The starting design was a 65-residue minibinder directed at an NlpC/P60 domain-containing protein from Alphaproteobacteria. Every structure and binding outcome described here was computed, not measured.

Target sequence: MAGTCIAGRARAWIGTPYRHQASCRGAGTDCLGLLRGIWRELYGAEPQEIPAYTPDWSEPQGEELLWRAARRHLIEKPPAEMAPGDVLLFRMREGGVAKHLGIVGRAAPAPSFIHAYSGHGVLENALSAPWRRRIAACFAFPPVGG

Starting design: QRIGRVSEAELQRFLAEHPDAAIRYDFALALIRSGQRDKADEVLDSIFDDITEDQLIRVSRVIEQ

The binder sat on the target through helices 3 and 4. On helix 3, Asp41 and Leu44 rested against the target's Ala129 and Pro130, Asp45 formed a salt bridge with its Arg133, and Phe48 lay against its Glu94, Arg133 and Arg134. Helix 4, from Glu53 to Glu64, crossed the target strands carrying His115, Tyr117, His120, Asn125 and Ala126, while Leu56 met the target's Pro130, Trp131 and Arg134. Each step was compared with the baseline, the best design up to that point.

## Step 1: L44A and I51K

Variant L44A/I51K behaved in the prediction as a severely compromised binder. Leu44 had covered the target's Pro130, and Ile51, in the loop between the helices, had grazed its Arg134. The variant could not be placed reliably. Alanine may be too small to cover the proline, and lysine may be repelled by the arginine, but the effects were not separated. Both changes were dropped.

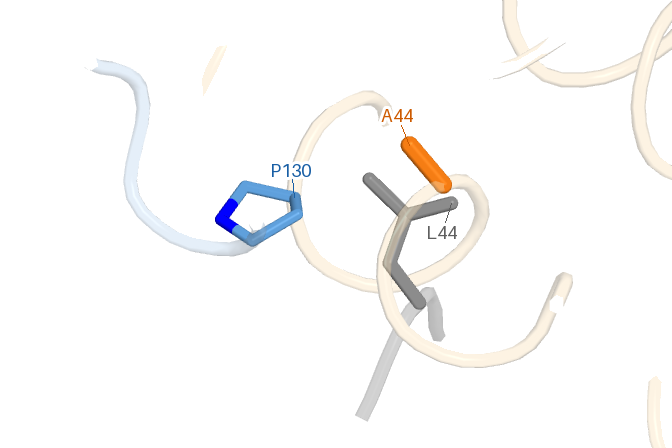
L44A beside the target's Pro130, with the old side chain gray, the new one orange and target residues blue. Each close-up shows one of several predicted models, with close polar atoms joined by dashes; the text counts only contacts that most of the models share.

## Step 2: V59L and E64A

The V59L and E64A substitutions reduced predicted affinity. Leu59 reached the target's Pro130, where valine had only brushed Ser128. Ala64, however, lost glutamate's packing against the target's Asn125 and Ala126 and its hydrogen bond to the Ala126 backbone. That loss is a plausible cause, though the leucine may have contributed. Neither was kept.

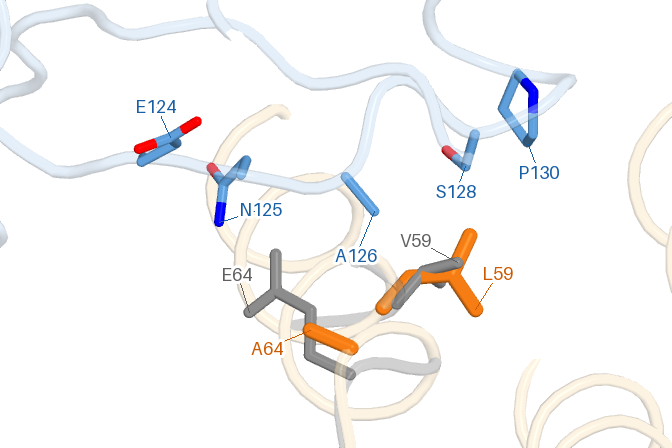
V59L and E64A with the target's Asn125, Ala126, Ser128 and Pro130.

## Step 3: I57L and R61I

Bearing I57L and R61I, the binder was predicted to bind less strongly. Leu57 still met the target's Tyr117 and His120 but, branching differently from isoleucine, missed His115. Ile61 could not replace arginine's hydrogen bond to the target's His120, and the binder's Asp54 lost its bond to that histidine too. The looser hold on these rings may explain the decline, and the baseline stood.

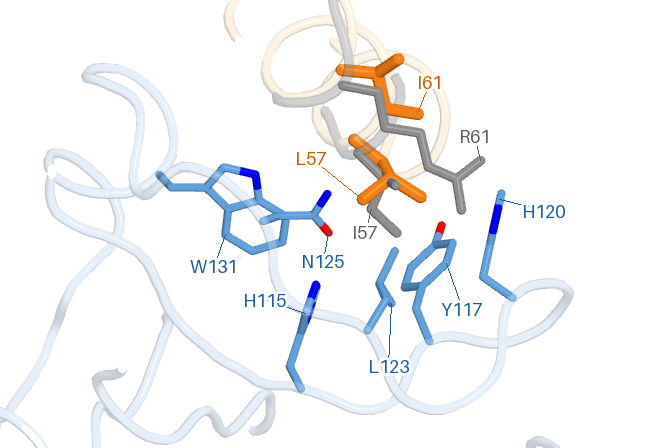
I57L and R61I with the target's His115, Tyr117, His120 and Asn125.

## Step 4: S60D

In terms of predicted binding, S60D made the binder far inferior to the baseline. Ser60 had fitted against the target's Asn125 and Ala126, hydrogen-bonding to the Ala126 backbone and to Trp131. With aspartate, no dependable pose emerged. A larger, charged group that cannot donate a hydrogen bond probably suits this close fit poorly, and serine stayed.

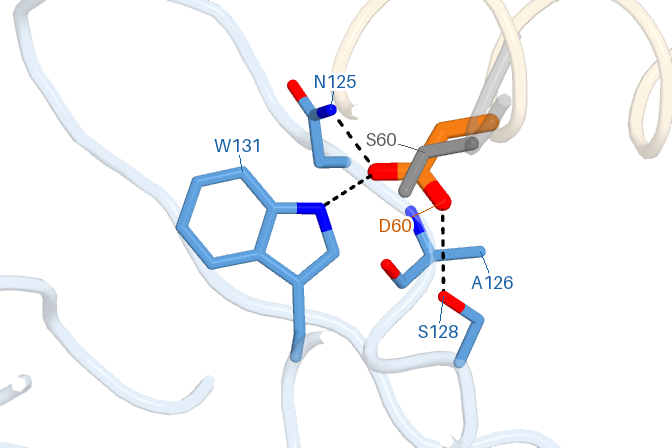
S60D among the target's Asn125, Ala126, Ser128 and Trp131.

## Step 5: I63T

I63T left predicted binding about flat against the baseline. Both isoleucine and the smaller, polar threonine only skimmed the target's Ala126 and Ser128, suggesting that little depended on this edge position. Isoleucine was retained.

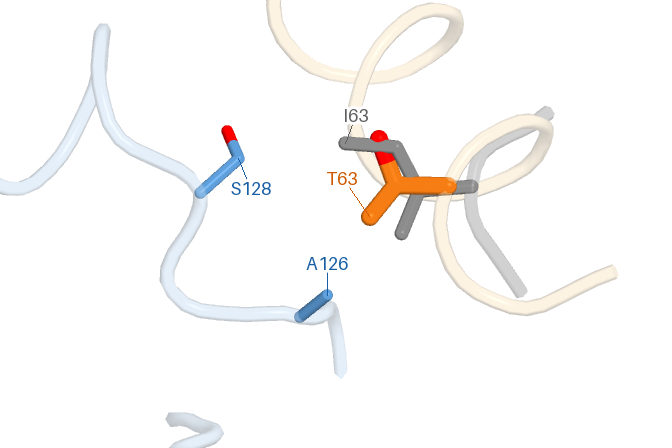
I63T near the target's Ala126 and Ser128.

## Step 6: E53P

The call for E53P was that predicted binding went up. Glu53 had lain against the target's Met92 and Tyr117, hydrogen-bonding to the tyrosine. Proline gave up that bond and rested against the target's Trp57 and Tyr117. Its ring pairs well with aromatic side chains and often fits the start of a helix, as here; either property could explain the gain. E53P entered the baseline.

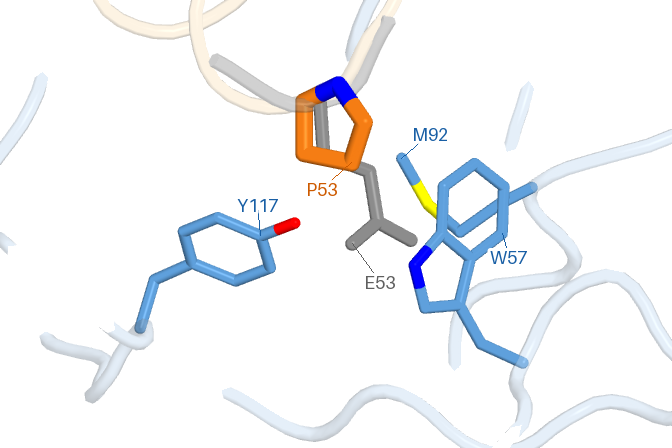
E53P with the target's Trp57, Met92 and Tyr117.

## Step 7: T52Y

Variant T52Y was modelled as roughly equivalent to the baseline. Despite its bulk, tyrosine at this loop position made only the same glancing contact with the target's Arg93 as threonine. The binder's Pro53 picked up the target's Met92, without evident benefit, and the change was not adopted.

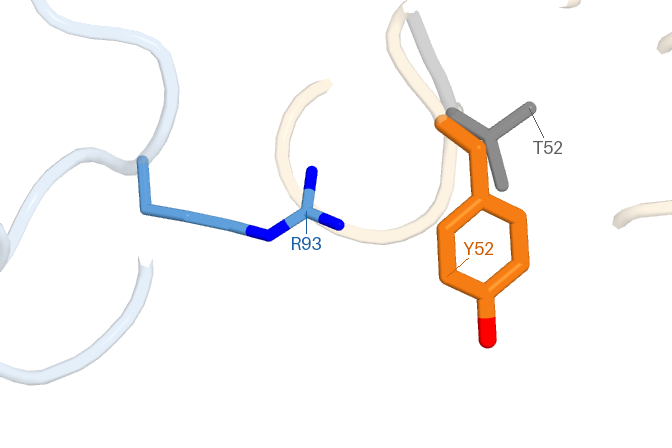
T52Y beside the target's Arg93.

## Step 8: D50Y and E64N

The D50Y and E64N substitutions sharply reduced predicted affinity. Asp50 had made no lasting contact, whereas Glu64 had held the target's Asn125 and Ala126. No reliable pose remained. Asparagine may be too short to reach the Ala126 backbone, consistent with step 2, although tyrosine could have disturbed the end of helix 3. Both were discarded.

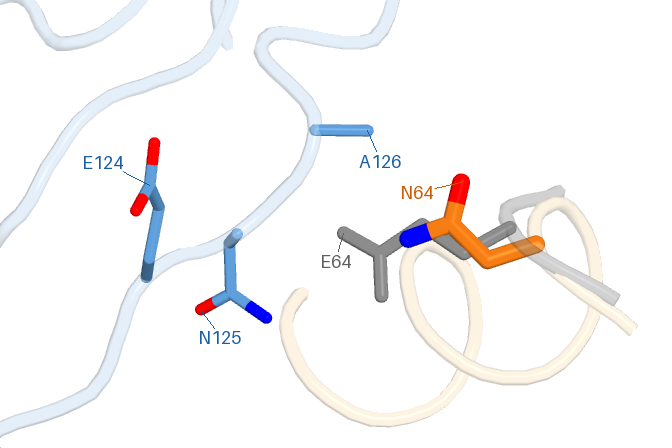
E64N with the target's Glu124, Asn125 and Ala126.

## Step 9: D41N and F48Y

With D41N and F48Y, the binder was expected to bind more strongly. Asn41 only grazed the target's Ala129 and Pro130, where aspartate had sat against Ala129. Tyr48 preserved phenylalanine's contacts with the target's Glu94, Arg133 and Arg134, including the backbone hydrogen bond to Arg134. A hydroxyl may suit those charged surroundings, but the contacts did not explain the gain or assign it to either change. Both were carried forward.

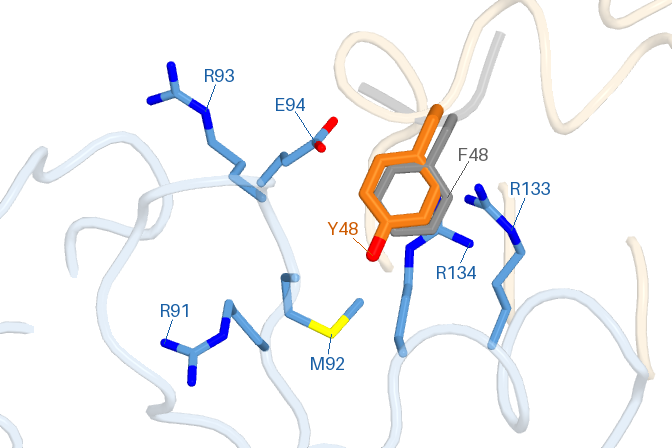
F48Y with the target's Arg93, Glu94, Arg133 and Arg134.

## Step 10: R58E and R61E

For binding the target, R58E and R61E made the design superior to the baseline in the prediction. Position 58 had no persistent contact either way. Glu61 traded arginine's hydrogen bond to the target's His120 for a light touch on Leu123 and Asn125, and a bond between the binder's Ser60 and the target's Ser128 disappeared.

These contacts offered no explanation, though added negative charge might complement an arginine-rich site. The result also suggested that losing the Arg61 bond was not enough to explain step 3. Both glutamates joined the baseline.

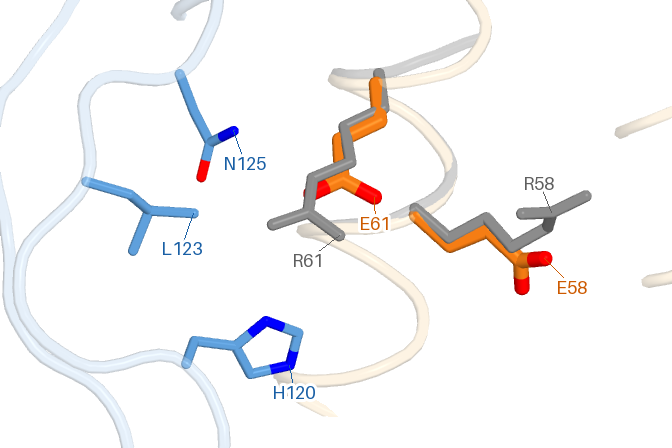
R58E and R61E with the target's His120, Leu123 and Asn125.

## Step 11: D49N

With D49N, computed binding stayed about level. Asp49 had hydrogen-bonded to the backbone of the target's Glu94 while sitting near its like charge. Asparagine kept that bond, removed the repulsion and added a bond to Glu94, and the binder's Ser60 regained its bond to the target's Ser128. The tidier chemistry brought no clear advantage, so aspartate stayed.

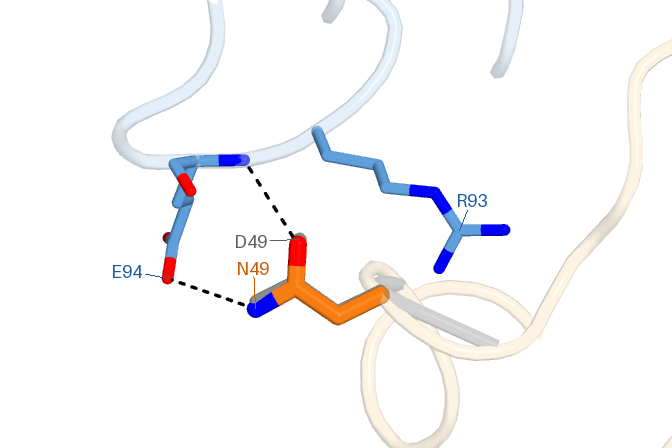
D49N beside the target's Arg93 and Glu94.

## Step 12: V59L and E61D

For V59L with E61D, the prediction was that binding fell steeply. Leu59 again reached the target's Pro130, while the shorter Asp61 lost a faint contact with its Leu123 and still brushed Asn125. Such small differences did not account for the drop. Leucine might crowd the interface, or aspartate might weaken the helix. Neither was kept.

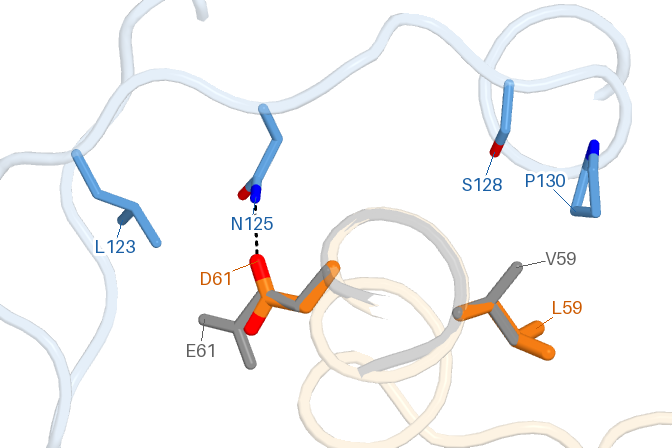
V59L and E61D with the target's Leu123, Asn125, Ser128 and Pro130.

## Step 13: E42R and L44F

Variant E42R/L44F behaved in the model much like the baseline. Position 42 stayed clear of the target despite its reversed charge, and Phe44 covered the target's Pro130 as leucine had. Together with step 1, this suggested that position 44 needs a sizeable nonpolar group, with some freedom of shape. The baseline was unchanged.

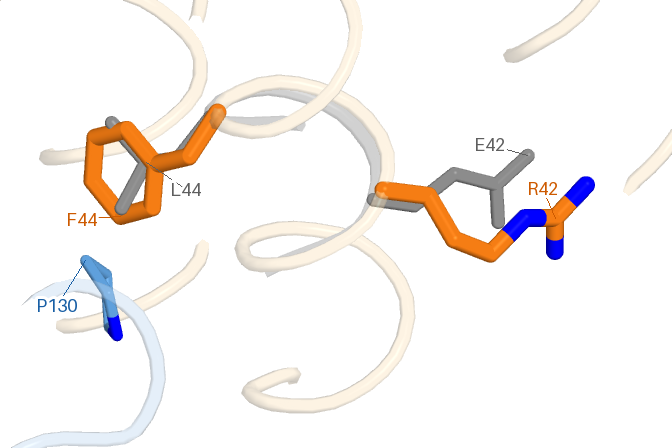
E42R and L44F with the target's Pro130.

## Step 14: D45P and D54E

The D45P and D54E substitutions greatly lowered predicted affinity. Pro45 lost the salt bridge to the target's Arg133, and Glu54 lost the hydrogen bond to its His120, merely skimming Trp57 and Tyr117. The binder shifted: Tyr48 slid from the target's Arg134 toward Ala129 and Pro130, and Asp49 left the target's Glu94 to pair with Arg133. Proline both removes the charge and tends to distort a helix from within, making it a likely cause. Both changes were dropped.

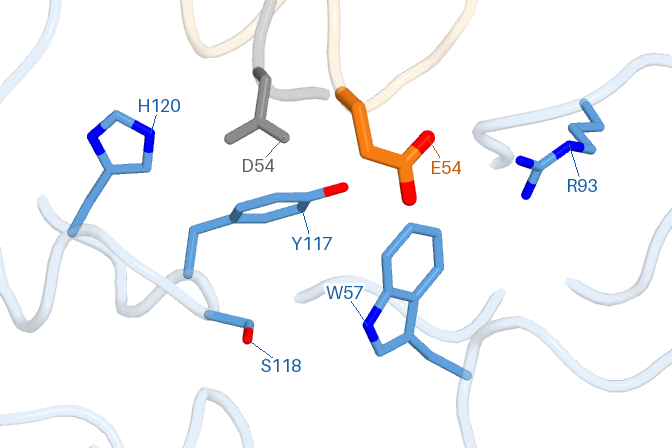
D54E with the target's Trp57, Tyr117 and His120.

## Step 15: D45S and D49N

Carrying D45S and D49N, the binder was predicted to bind far less strongly. It took a different pose, with Ser45 near the target's His120 instead of Arg133, and Asn49 near its Glu124, Asn125 and Ala126 instead of Glu94. Since D49N alone had been neutral, the result pointed to the lost Asp45 salt bridge, perhaps compounded by removing a second negative charge. Neither was adopted.

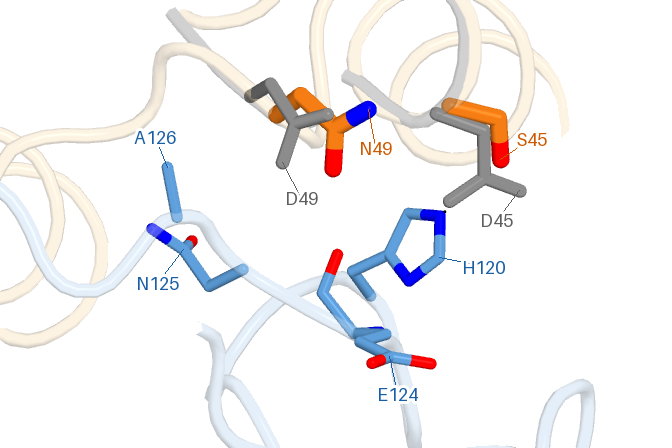
D45S and D49N, with the old binder laid onto the new pose, near the target's His120, Glu124, Asn125 and Ala126.

## Step 16: V43A and D54E

In predicted binding, V43A and D54E put the design on par with the baseline. Neither valine nor alanine at position 43 engaged the target. Glu54 kept the hydrogen bond to the target's His120 and also leaned against it, while the binder's Pro53 contacted the target's Trp57. This tolerance of glutamate further implicated D45P in step 14. The baseline was retained.

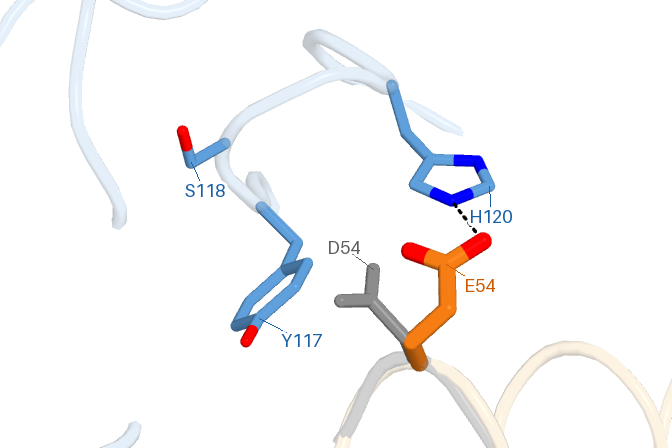
D54E with the target's Tyr117, Ser118 and His120.

## The final design

The best design carried D41N, F48Y, E53P, R58E and R61E. It was predicted to bind far better than the starting design, with a confidently modelled interface.

Final sequence: QRIGRVSEAELQRFLAEHPDAAIRYDFALALIRSGQRDKANEVLDSIYDDITPDQLIEVSEVIEQ

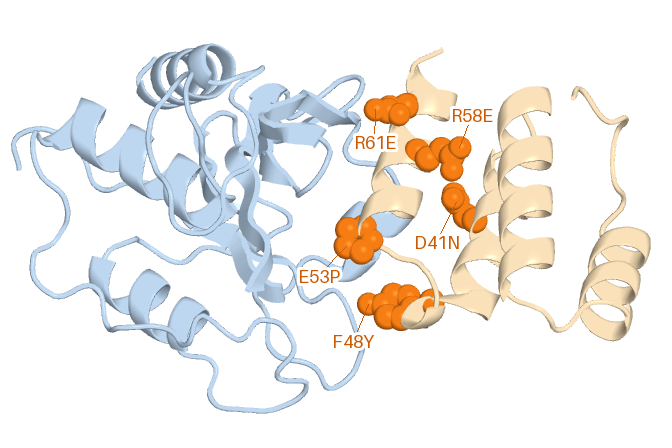
The whole final complex, with the target pale blue, the binder pale orange and side chains differing from the start as orange spheres.

## What the target wants

On binder helix 3, the predictions favored a large nonpolar residue at position 44 over the target's Pro130, aspartate at 45 paired with its Arg133, and an aromatic ring at 48 against its Glu94 and Arg134. Either aspartate or asparagine served at 49, bonding to the target's Glu94 backbone.

On helix 4, they favored proline at 53 against the target's Tyr117, an acidic residue at 54 for its His120, and isoleucine at 57 across its His115, Tyr117 and His120. A small serine at 60 and a long glutamate at 64 held the target's Ala126 backbone. Leu56 lay against the target's Pro130, Trp131 and Arg134 but was never varied. Glutamates at 58 and 61 were favored as a pair, as were Asn41 and Tyr48.

The predictions argued most clearly against aspartate at 60 and against removing the charge at 45. Shortening 44 or 64, placing leucine at 59 and placing aspartate at 61 also warrant caution, though each was tried only alongside another change. The changes tried at peripheral positions 42, 43, 52 and 63 made little predicted difference.